# Reading a minibinder interface on coenzyme F420:L-glutamate ligase

The target, an archaeal coenzyme F420:L-glutamate ligase: MELDACIKGRRSIRKFEDKPVPKEVIDELLEAGVSAPSGMNAKPWRFVVIESRDVIRRLSKITKEVLLKGQWPDNLKESFKSERDVIFYGAPLLILMCVPKKEDWRMVNLLDCGLAAQNMFLKAYQEGLGSCFIGFADFLNQDPKMLAEVGVPEDHELIAPMIFGYPAEKPTPKSHEIKILNWIK

The starting minibinder, 94 residues long: MTEREKAIDALMKEIARELSKVNAKFLRDNGKAEDGLQFGFIANEARGQTAILLIALDKEDEPDFDNMYAAHVPASSTLDEVIAAFRGLQKHFQ

Predicted structure:
């Protein structure tokens, strides 16, 4: 599959088949991620790879418990109280991309993770997978003990919680507007 | 009711008033359910921020991620600053 097709075709996927991601494909996702450039060649990316449906479901429940401390409409609050996995959508694969805690480098680490994550999403699409960046799972950083239980060291922070799986949906195509502030020749 | 609880209650009432203005326009423009747009917020202590969400729910009461917008303000933000951030999000639906 050509690169342009992957860039245009990749969408956030939130419905998955009950089919595991093969280990060789997981290895290719990780290799794509670490092939990204990084600030000062720091390569700050550290991964926790989670294939256990039970562990993913537990992380979803903990995330929802943190979210319930917020102020939400009743319908959304009920979604967080439900047994449904409204955080990771029953995905068969969760990859936590983490970095060492370095306050003075945090912006660089965020950019580095964005580059790595997009490489992983494009590679996933090429392999026939759907993927999604799970913004709500950032709230797991408020439970460092749970993060430590799944292997995230206390001196690391979770930056990019990402799910992967074979898609069970086809999102509607979208056009994108290019906004150019200036063009200097 | 504590002072904090009174402040949260006042914020929710102000937001409900602003949502009724946005919901009427949103429903006219998009044909969404009568519930319209929903508002939520949560402290993200690990980031020193408050996350503010404006989101529609679909027919199954799940987030409609095509009609979801977020803003982040410092955790130290005042009620007025949170309301101002919410009004910035309303522009997505005007």
């Amino acid at each position: 599959m050509e690169l342009d097709a992957c860039i245009k075709g990749r969408r956030s996927i939130r419905k998955f088949e009950d089919k595991p991601v093969p280990k060789e494909v997981i290895d290719e996702l990780l290799e794509a991620g670490v092939s990204a450039p990084s600030g000062m060649n720091a390569k700050p990316w550290r991964f926790v790879v989670i294939e256990s449906r039970d562990v993913i479901r537990r992380l979803s429940k903990i995330t929802k418990e943190v979210l319930l401390k917020g102020q939400w409409p009743d319908n959304l609050k009920e979604s967080f109280k439900s047994e449904r996995d409204v955080i990771f959508y029953g995905a068969p694969l969760l990859i936590l991309m983490c970095v060492p805690k370095k306050e003075d480098w945090r912006m660089v680490n965020l950019l580095d993770c964005g580059l790595a994550a997009q490489n992983m999403f494009l590679k996933a699409y090429q392999e026939g997978l759907g993927s999604c960046f799970i913004g709500f799972a950032d709230f797991l950083n408020q439970d460092p003990k749970m993060l430590a239980e799944v292997g995230v060291p206390e001196d690391h922070e979770l930056i990019a919680p990402m799910i992967f799986g074979y898609p069970a949906e086809k999102p509607t195509p979208k056009s994108h507007e290019i906004k150019i502030l200036n063009w200097i020749k | 009711m504590t002072e904090r609880e009174k402040a949260i209650d006042a914020l929710m009432k102000e937001i409900a008033r602003e949502l009724s203005k946005v919901n009427a326009k949103f429903l006219r423009d998009n044909g969404k359910a009568e519930d319209g747009l929903q508002f939520g917020f949560i402290a993200n202590e690990a980031r020193g921020q408050t996350a503010i969400l404006l989101i529609a729910l679909d027919k199954e009461d799940e987030p409609d991620f095509d009609n979801m917008y977020a803003a982040h303000v410092p955790a130290s933000s005042t009620l007025d600053e949170v309301i101002a951030a919410f009004r910035g999000l309303q522009k997505h639906f005007q």

At the binding site, the binder's first strand pairs with the backbone of target Q71 through F41, while binder I42 and L53 rest against a hydrophobic patch that includes target L67, W72, F136 and F139. Binder loops reach charged residues beyond this patch.

All structures and binding outcomes here come from computation, not experiment. Each design adds a binder mutation to the incumbent, the best design so far.

## The loops

Binder R47 sits in the loop after the first strand. What happens when R47->E reverses its charge?

Result: Predicted binding is far weaker. The arginine forms salt bridges with target D138 and E157 and a hydrogen bond to the backbone of target L158, despite lying near the target's positive R106. Glutamate yields no reliable pose, plausibly because the acidic pair repels it.

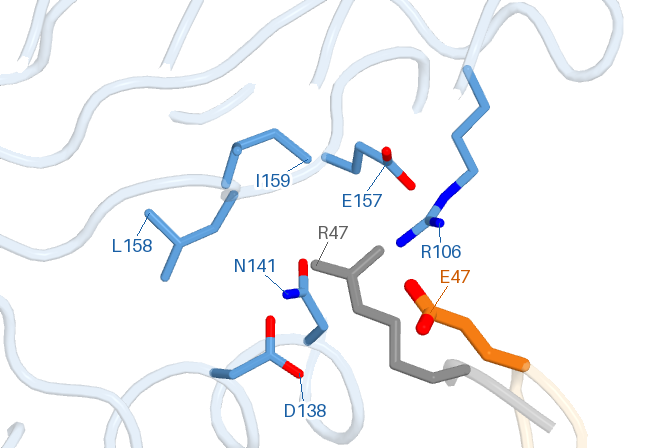
R47->E is laid onto the earlier pose, with the old side chain gray, the new one orange, and target residues including R106, D138, E157 and L158 blue. Dashes in these pictures mark polar contacts in a single prediction; the description keeps to bonds found in a majority of the models.

How does R47->K, which keeps the positive charge, compare?

Result: It is predicted to impair binding, and R47 stays. This complex cannot be modelled with confidence either. Charge alone seems insufficient: arginine's broad guanidinium group can engage several partners at once, an arrangement that lysine's amine may not reproduce.

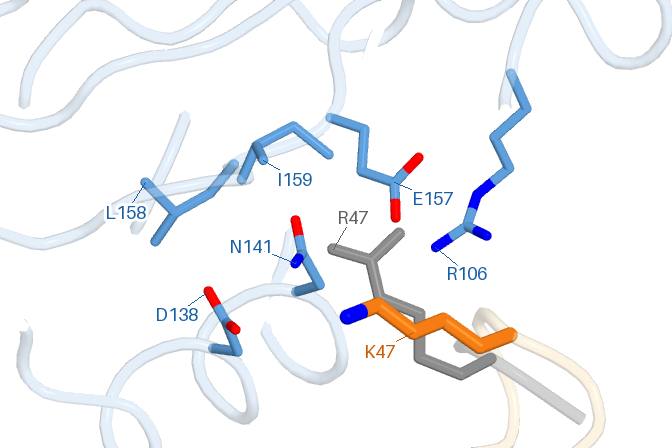
R47->K is shown among target R106, D138, E157 and L158.

In a later loop, what does F65->H do by exchanging one ring for a more polar one?

Result: Predicted binding is stronger, and this design becomes the incumbent. Phenylalanine lies against target R14 and Y89. Histidine keeps the R14 contact and hydrogen-bonds to Y89, which suggests that this spot suits a flat ring able to make polar interactions too.

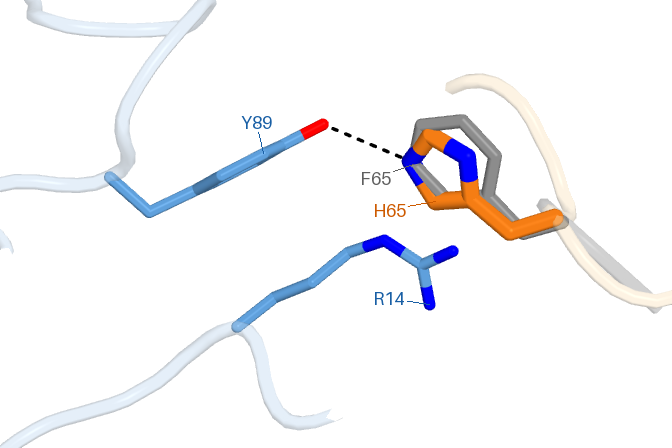
F65->H is shown beside target R14 and Y89.

## The two strands

On the first strand, how does N44->E fare, with a longer, acidic side chain replacing an amide?

Result: Predicted binding is about the same, so the incumbent stands. Both residues contact target F139, but glutamate gives up asparagine's hydrogen bond to target D138. Binder A43, A46 and R47 also lose their respective contacts with target Q142, N141 and D138. New packing of binder L53 on target F139 and binder I55 on target W72 may offset those losses.

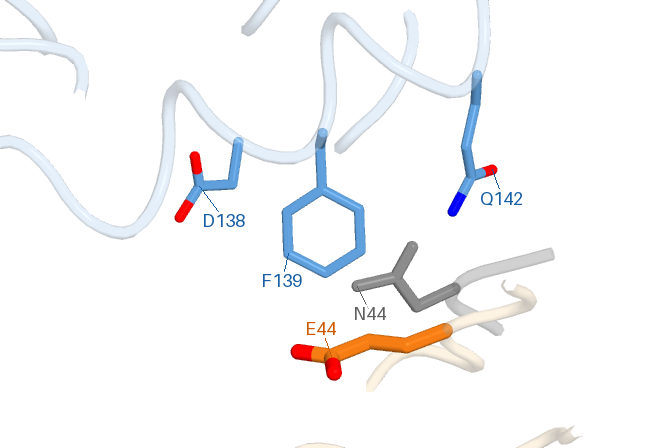
N44->E is shown with target D138, F139 and Q142.

What about N44->D, an acid with almost the shape of asparagine?

Result: The mutation is predicted to diminish binding. Contact with target F139 remains, but the hydrogen bond to target D138 goes, as does the salt bridge from binder E62 to target R84. Aspartate cannot normally donate that hydrogen bond, and it brings none of the extra packing seen with glutamate, which may explain why the two acids differ.

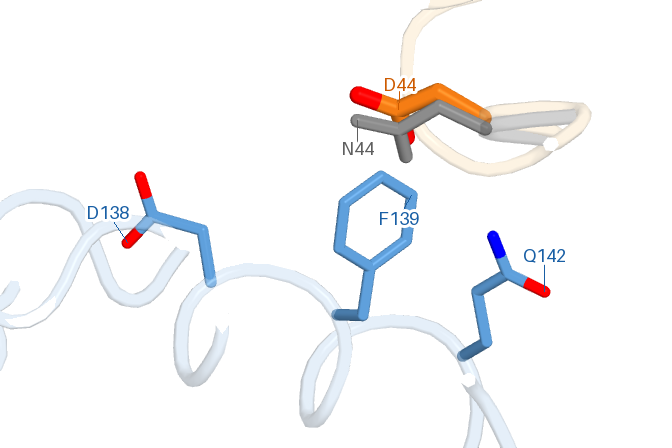
N44->D appears next to target D138, F139 and Q142.

On the second strand, what follows when I55->W introduces a much larger side chain?

Result: It is predicted to improve binding, and W55 joins H65 in the incumbent. Isoleucine only grazes target L76, whereas tryptophan packs against target W72, P73 and L76. Binder M12, in the first helix, also gains contact with target Q71. The wide indole ring probably covers nonpolar surface that isoleucine cannot reach.

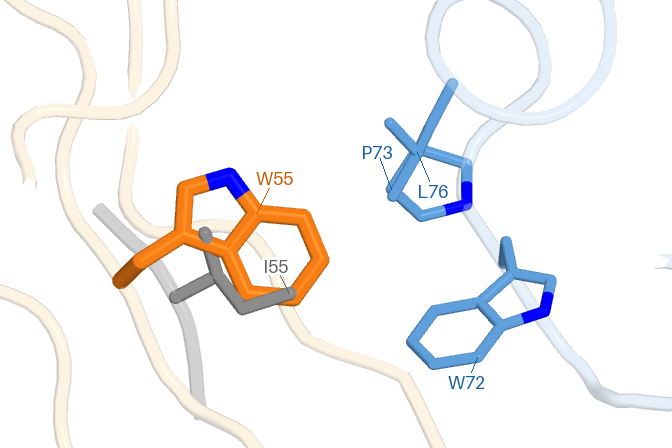
I55->W is shown against target W72, P73 and L76.

Back on the first strand, what does an aromatic ring do in N44->Y?

Result: Predicted binding is much weaker, and no dependable pose emerges. Asparagine fits against target F139 while bonding to target D138. Tyrosine may be too bulky for that arrangement, although there are no trustworthy new contacts to confirm it.

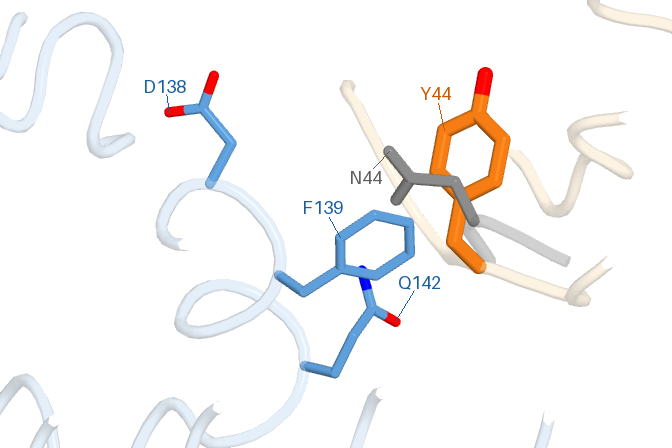
N44->Y is drawn with target D138, F139 and Q142.

## Loop positions and the end of the first strand

Binder D66 is the loop neighbour of H65. How does D66->W, trading an acid for a large ring, affect the design?

Result: Predicted binding is essentially unchanged, and D66 stays. In the incumbent, aspartate forms a salt bridge with target R11. Tryptophan instead lies against target N75 and L76, and the pose shifts. Binder I42 gains target K69, binder R47 pairs with target E103, and binder N44 moves its hydrogen bond from target D138 to Q142, while binder I8 and M12 leave target Q71. The gains and losses appear to cancel.

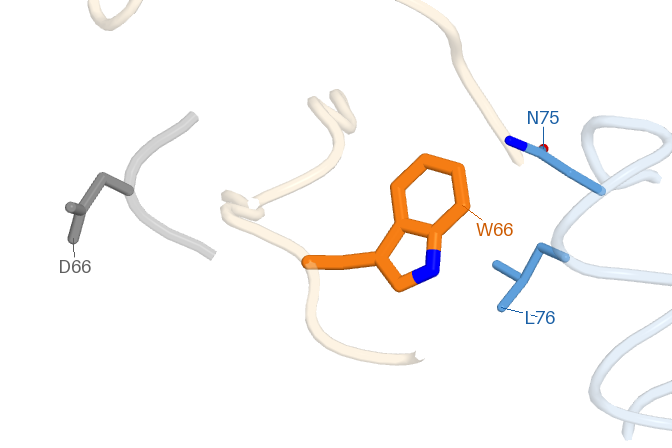
D66->W is shown near target N75 and L76, with the old binder laid onto the new pose.

Just after the first strand, what comes of restricting the loop's backbone with E45->P?

Result: There is no clear change in predicted binding, and proline is not carried forward. Glutamate makes only glancing contact with target Q142, while proline sits against it more closely. The loop seems to accept the ring without gaining much from the contact.

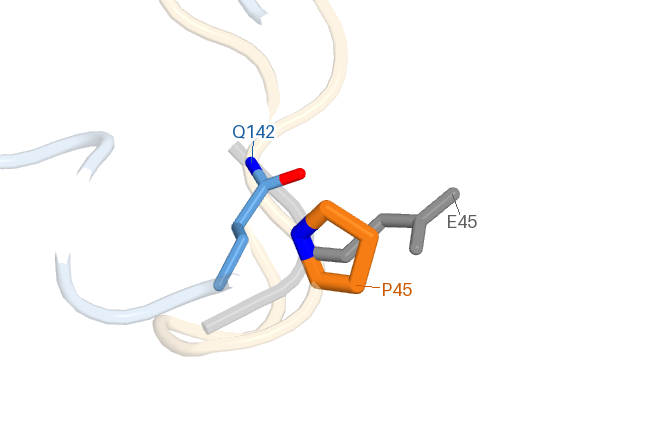
E45->P is shown beside target Q142.

Branched hydrophobic residues are common in strands. How does N44->I fare?

Result: It is predicted to impair binding severely, and the binder cannot be placed with confidence. Isoleucine might in principle suit target F139, but its side chain cannot replace the hydrogen bond to target D138 and may leave that charge against a nonpolar surface.

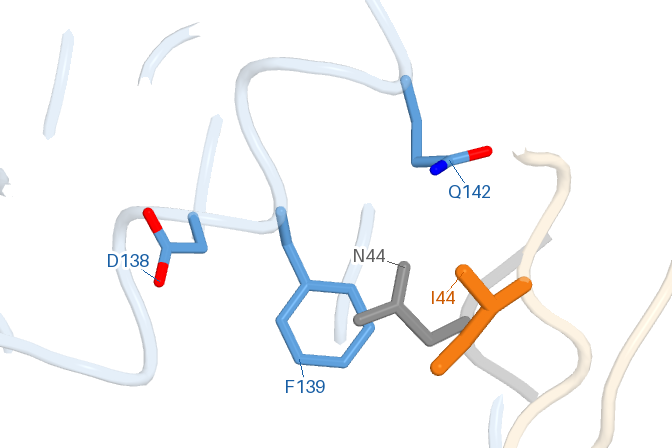
N44->I is drawn near target D138, F139 and Q142.

What happens with a flexible, unbranched hydrophobic residue, in N44->M?

Result: Predicted binding is again far weaker, with no credible pose. Branching alone is therefore unlikely to explain the isoleucine outcome. Methionine likewise lacks a donor for target D138, and apparently nothing makes up for it.

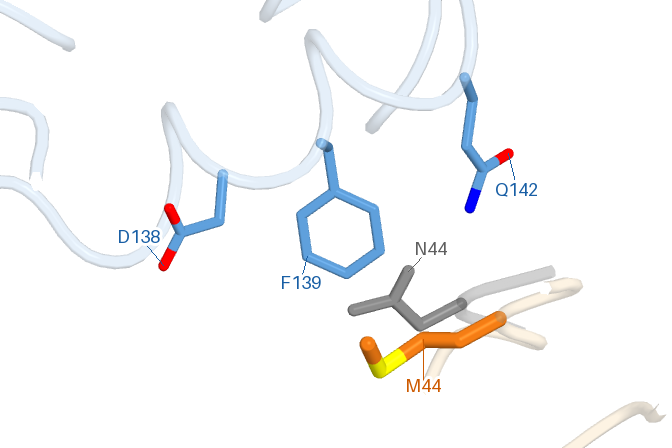
N44->M is shown alongside target D138, F139 and Q142.

In the later loop, what is the effect of lengthening the acid with D66->E?

Result: Predicted binding holds about level, so the incumbent remains. Glutamate preserves aspartate's salt bridge with target R11 and adds both a salt bridge and packing with target K174. Ion pairs between flexible side chains compete with water, which may be why the addition matters so little.

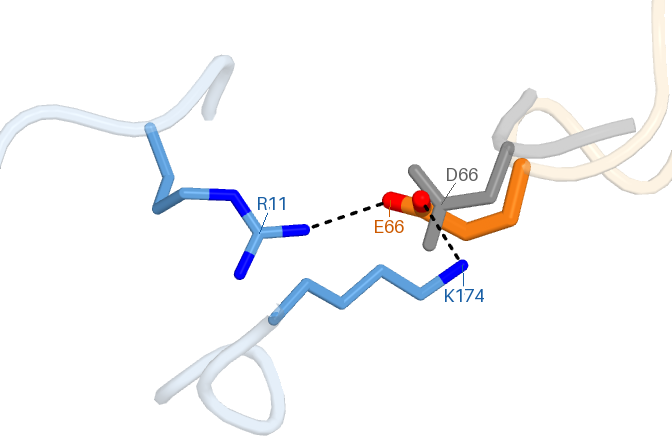
D66->E is shown with target R11 and K174.

## Charge and size along the strands

What does a positive charge on the first strand do, in N44->K?

Result: The mutation is predicted to diminish binding sharply. Lysine keeps the contact with target F139, but it loses the hydrogen bond to target D138 and forms no salt bridge in its place. Binder I8 and M12 also lose target Q71, and binder A46 loses target N141. The long side chain may disturb how the binder sits, despite its complementary charge.

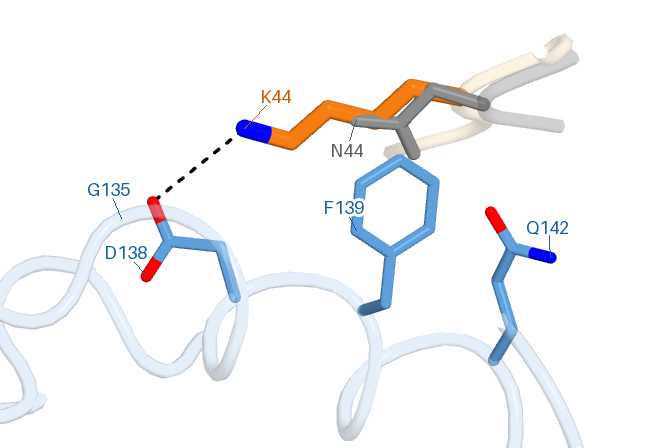
N44->K appears among target G135, D138, F139 and Q142.

One position earlier on that strand, how does the added bulk of A43->L play out?

Result: Predicted binding stays much the same, and alanine is kept. Either residue merely brushes target F139 and Q142. In the starting design this position bonds to Q142 through its backbone, so the side chain may have little part to play.

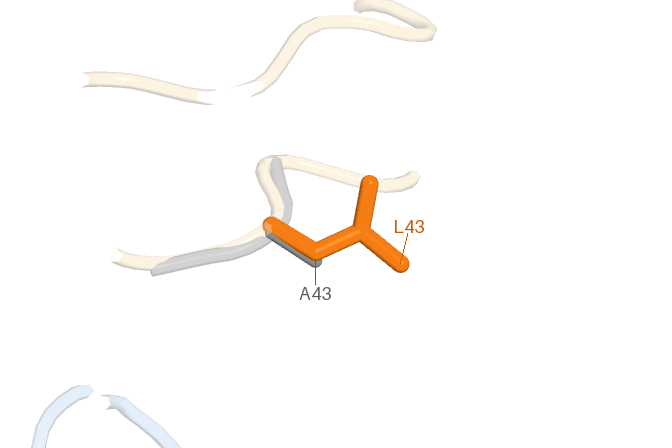
The binder mutation A43->L is shown in close-up.

On the second strand, how does the added bulk of A51->V play out?

Result: It is predicted to boost binding greatly, and the design becomes the incumbent. Alanine has no consistent contact with the target, valine only skims target F139, and binder I8 loses its contact with target Q71. These contacts do not explain so large a gain. Valine favors strand conformations and might steady the binder's fold, but that is conjecture.

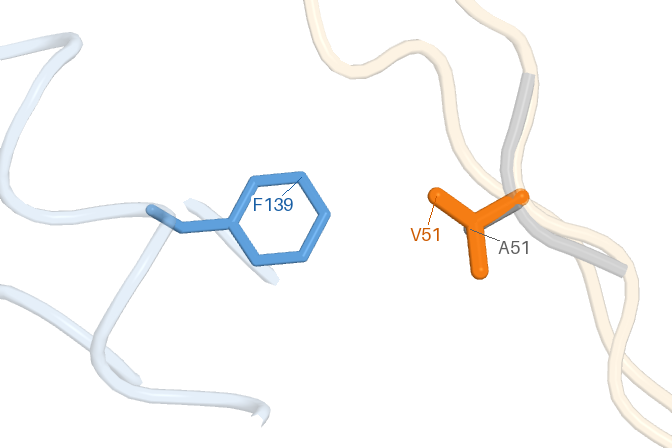
A51->V is shown near target F139.

## The interface as a whole

The best design overall carries F65->H + I55->W + A51->V. Its predicted binding is far stronger than that of the start, and its interface is modelled with confidence.

Its sequence: MTEREKAIDALMKEIARELSKVNAKFLRDNGKAEDGLQFGFIANEARGQTVILLWALDKEDEPDHDNMYAAHVPASSTLDEVIAAFRGLQKHFQ

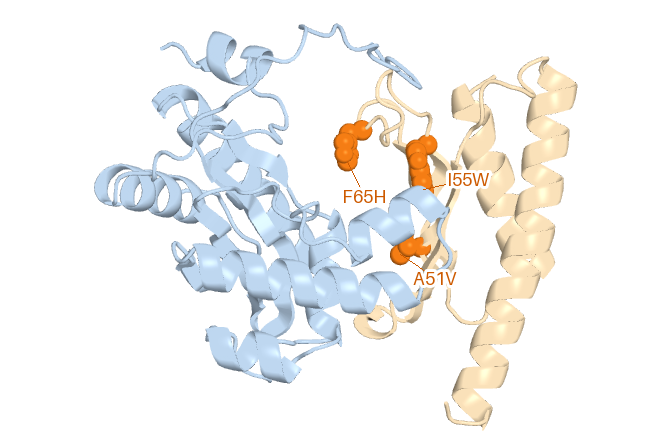
The final complex is shown with the target pale blue, the binder pale orange, and the changed side chains V51, W55 and H65 as orange spheres.

The predictions favor a binder that covers the target's hydrophobic patch and makes specific polar contacts around it. In the modelled complex, binder F41 pairs with the backbone of target Q71, while binder I42 and L53 supply nonpolar packing, although no mutation tests these positions. On the second strand, a large aromatic at 55 is favored for reaching target W72, P73 and L76, and valine is strongly preferred to alanine at 51 for reasons that remain uncertain.

Among the binder's polar positions, the predictions favor arginine at 47 facing target D138 and E157, asparagine at 44 bonding to target D138, and histidine at 65 bonding to target Y89. Binder positions 43, 45 and 66 tolerate the mutations tried without clear benefit. The choices to avoid are glutamate or lysine at 47, and hydrophobic residues, tyrosine, lysine or aspartate at 44. Of the replacements tried at 44, only glutamate leaves predicted binding about level, apparently by trading one set of contacts for another.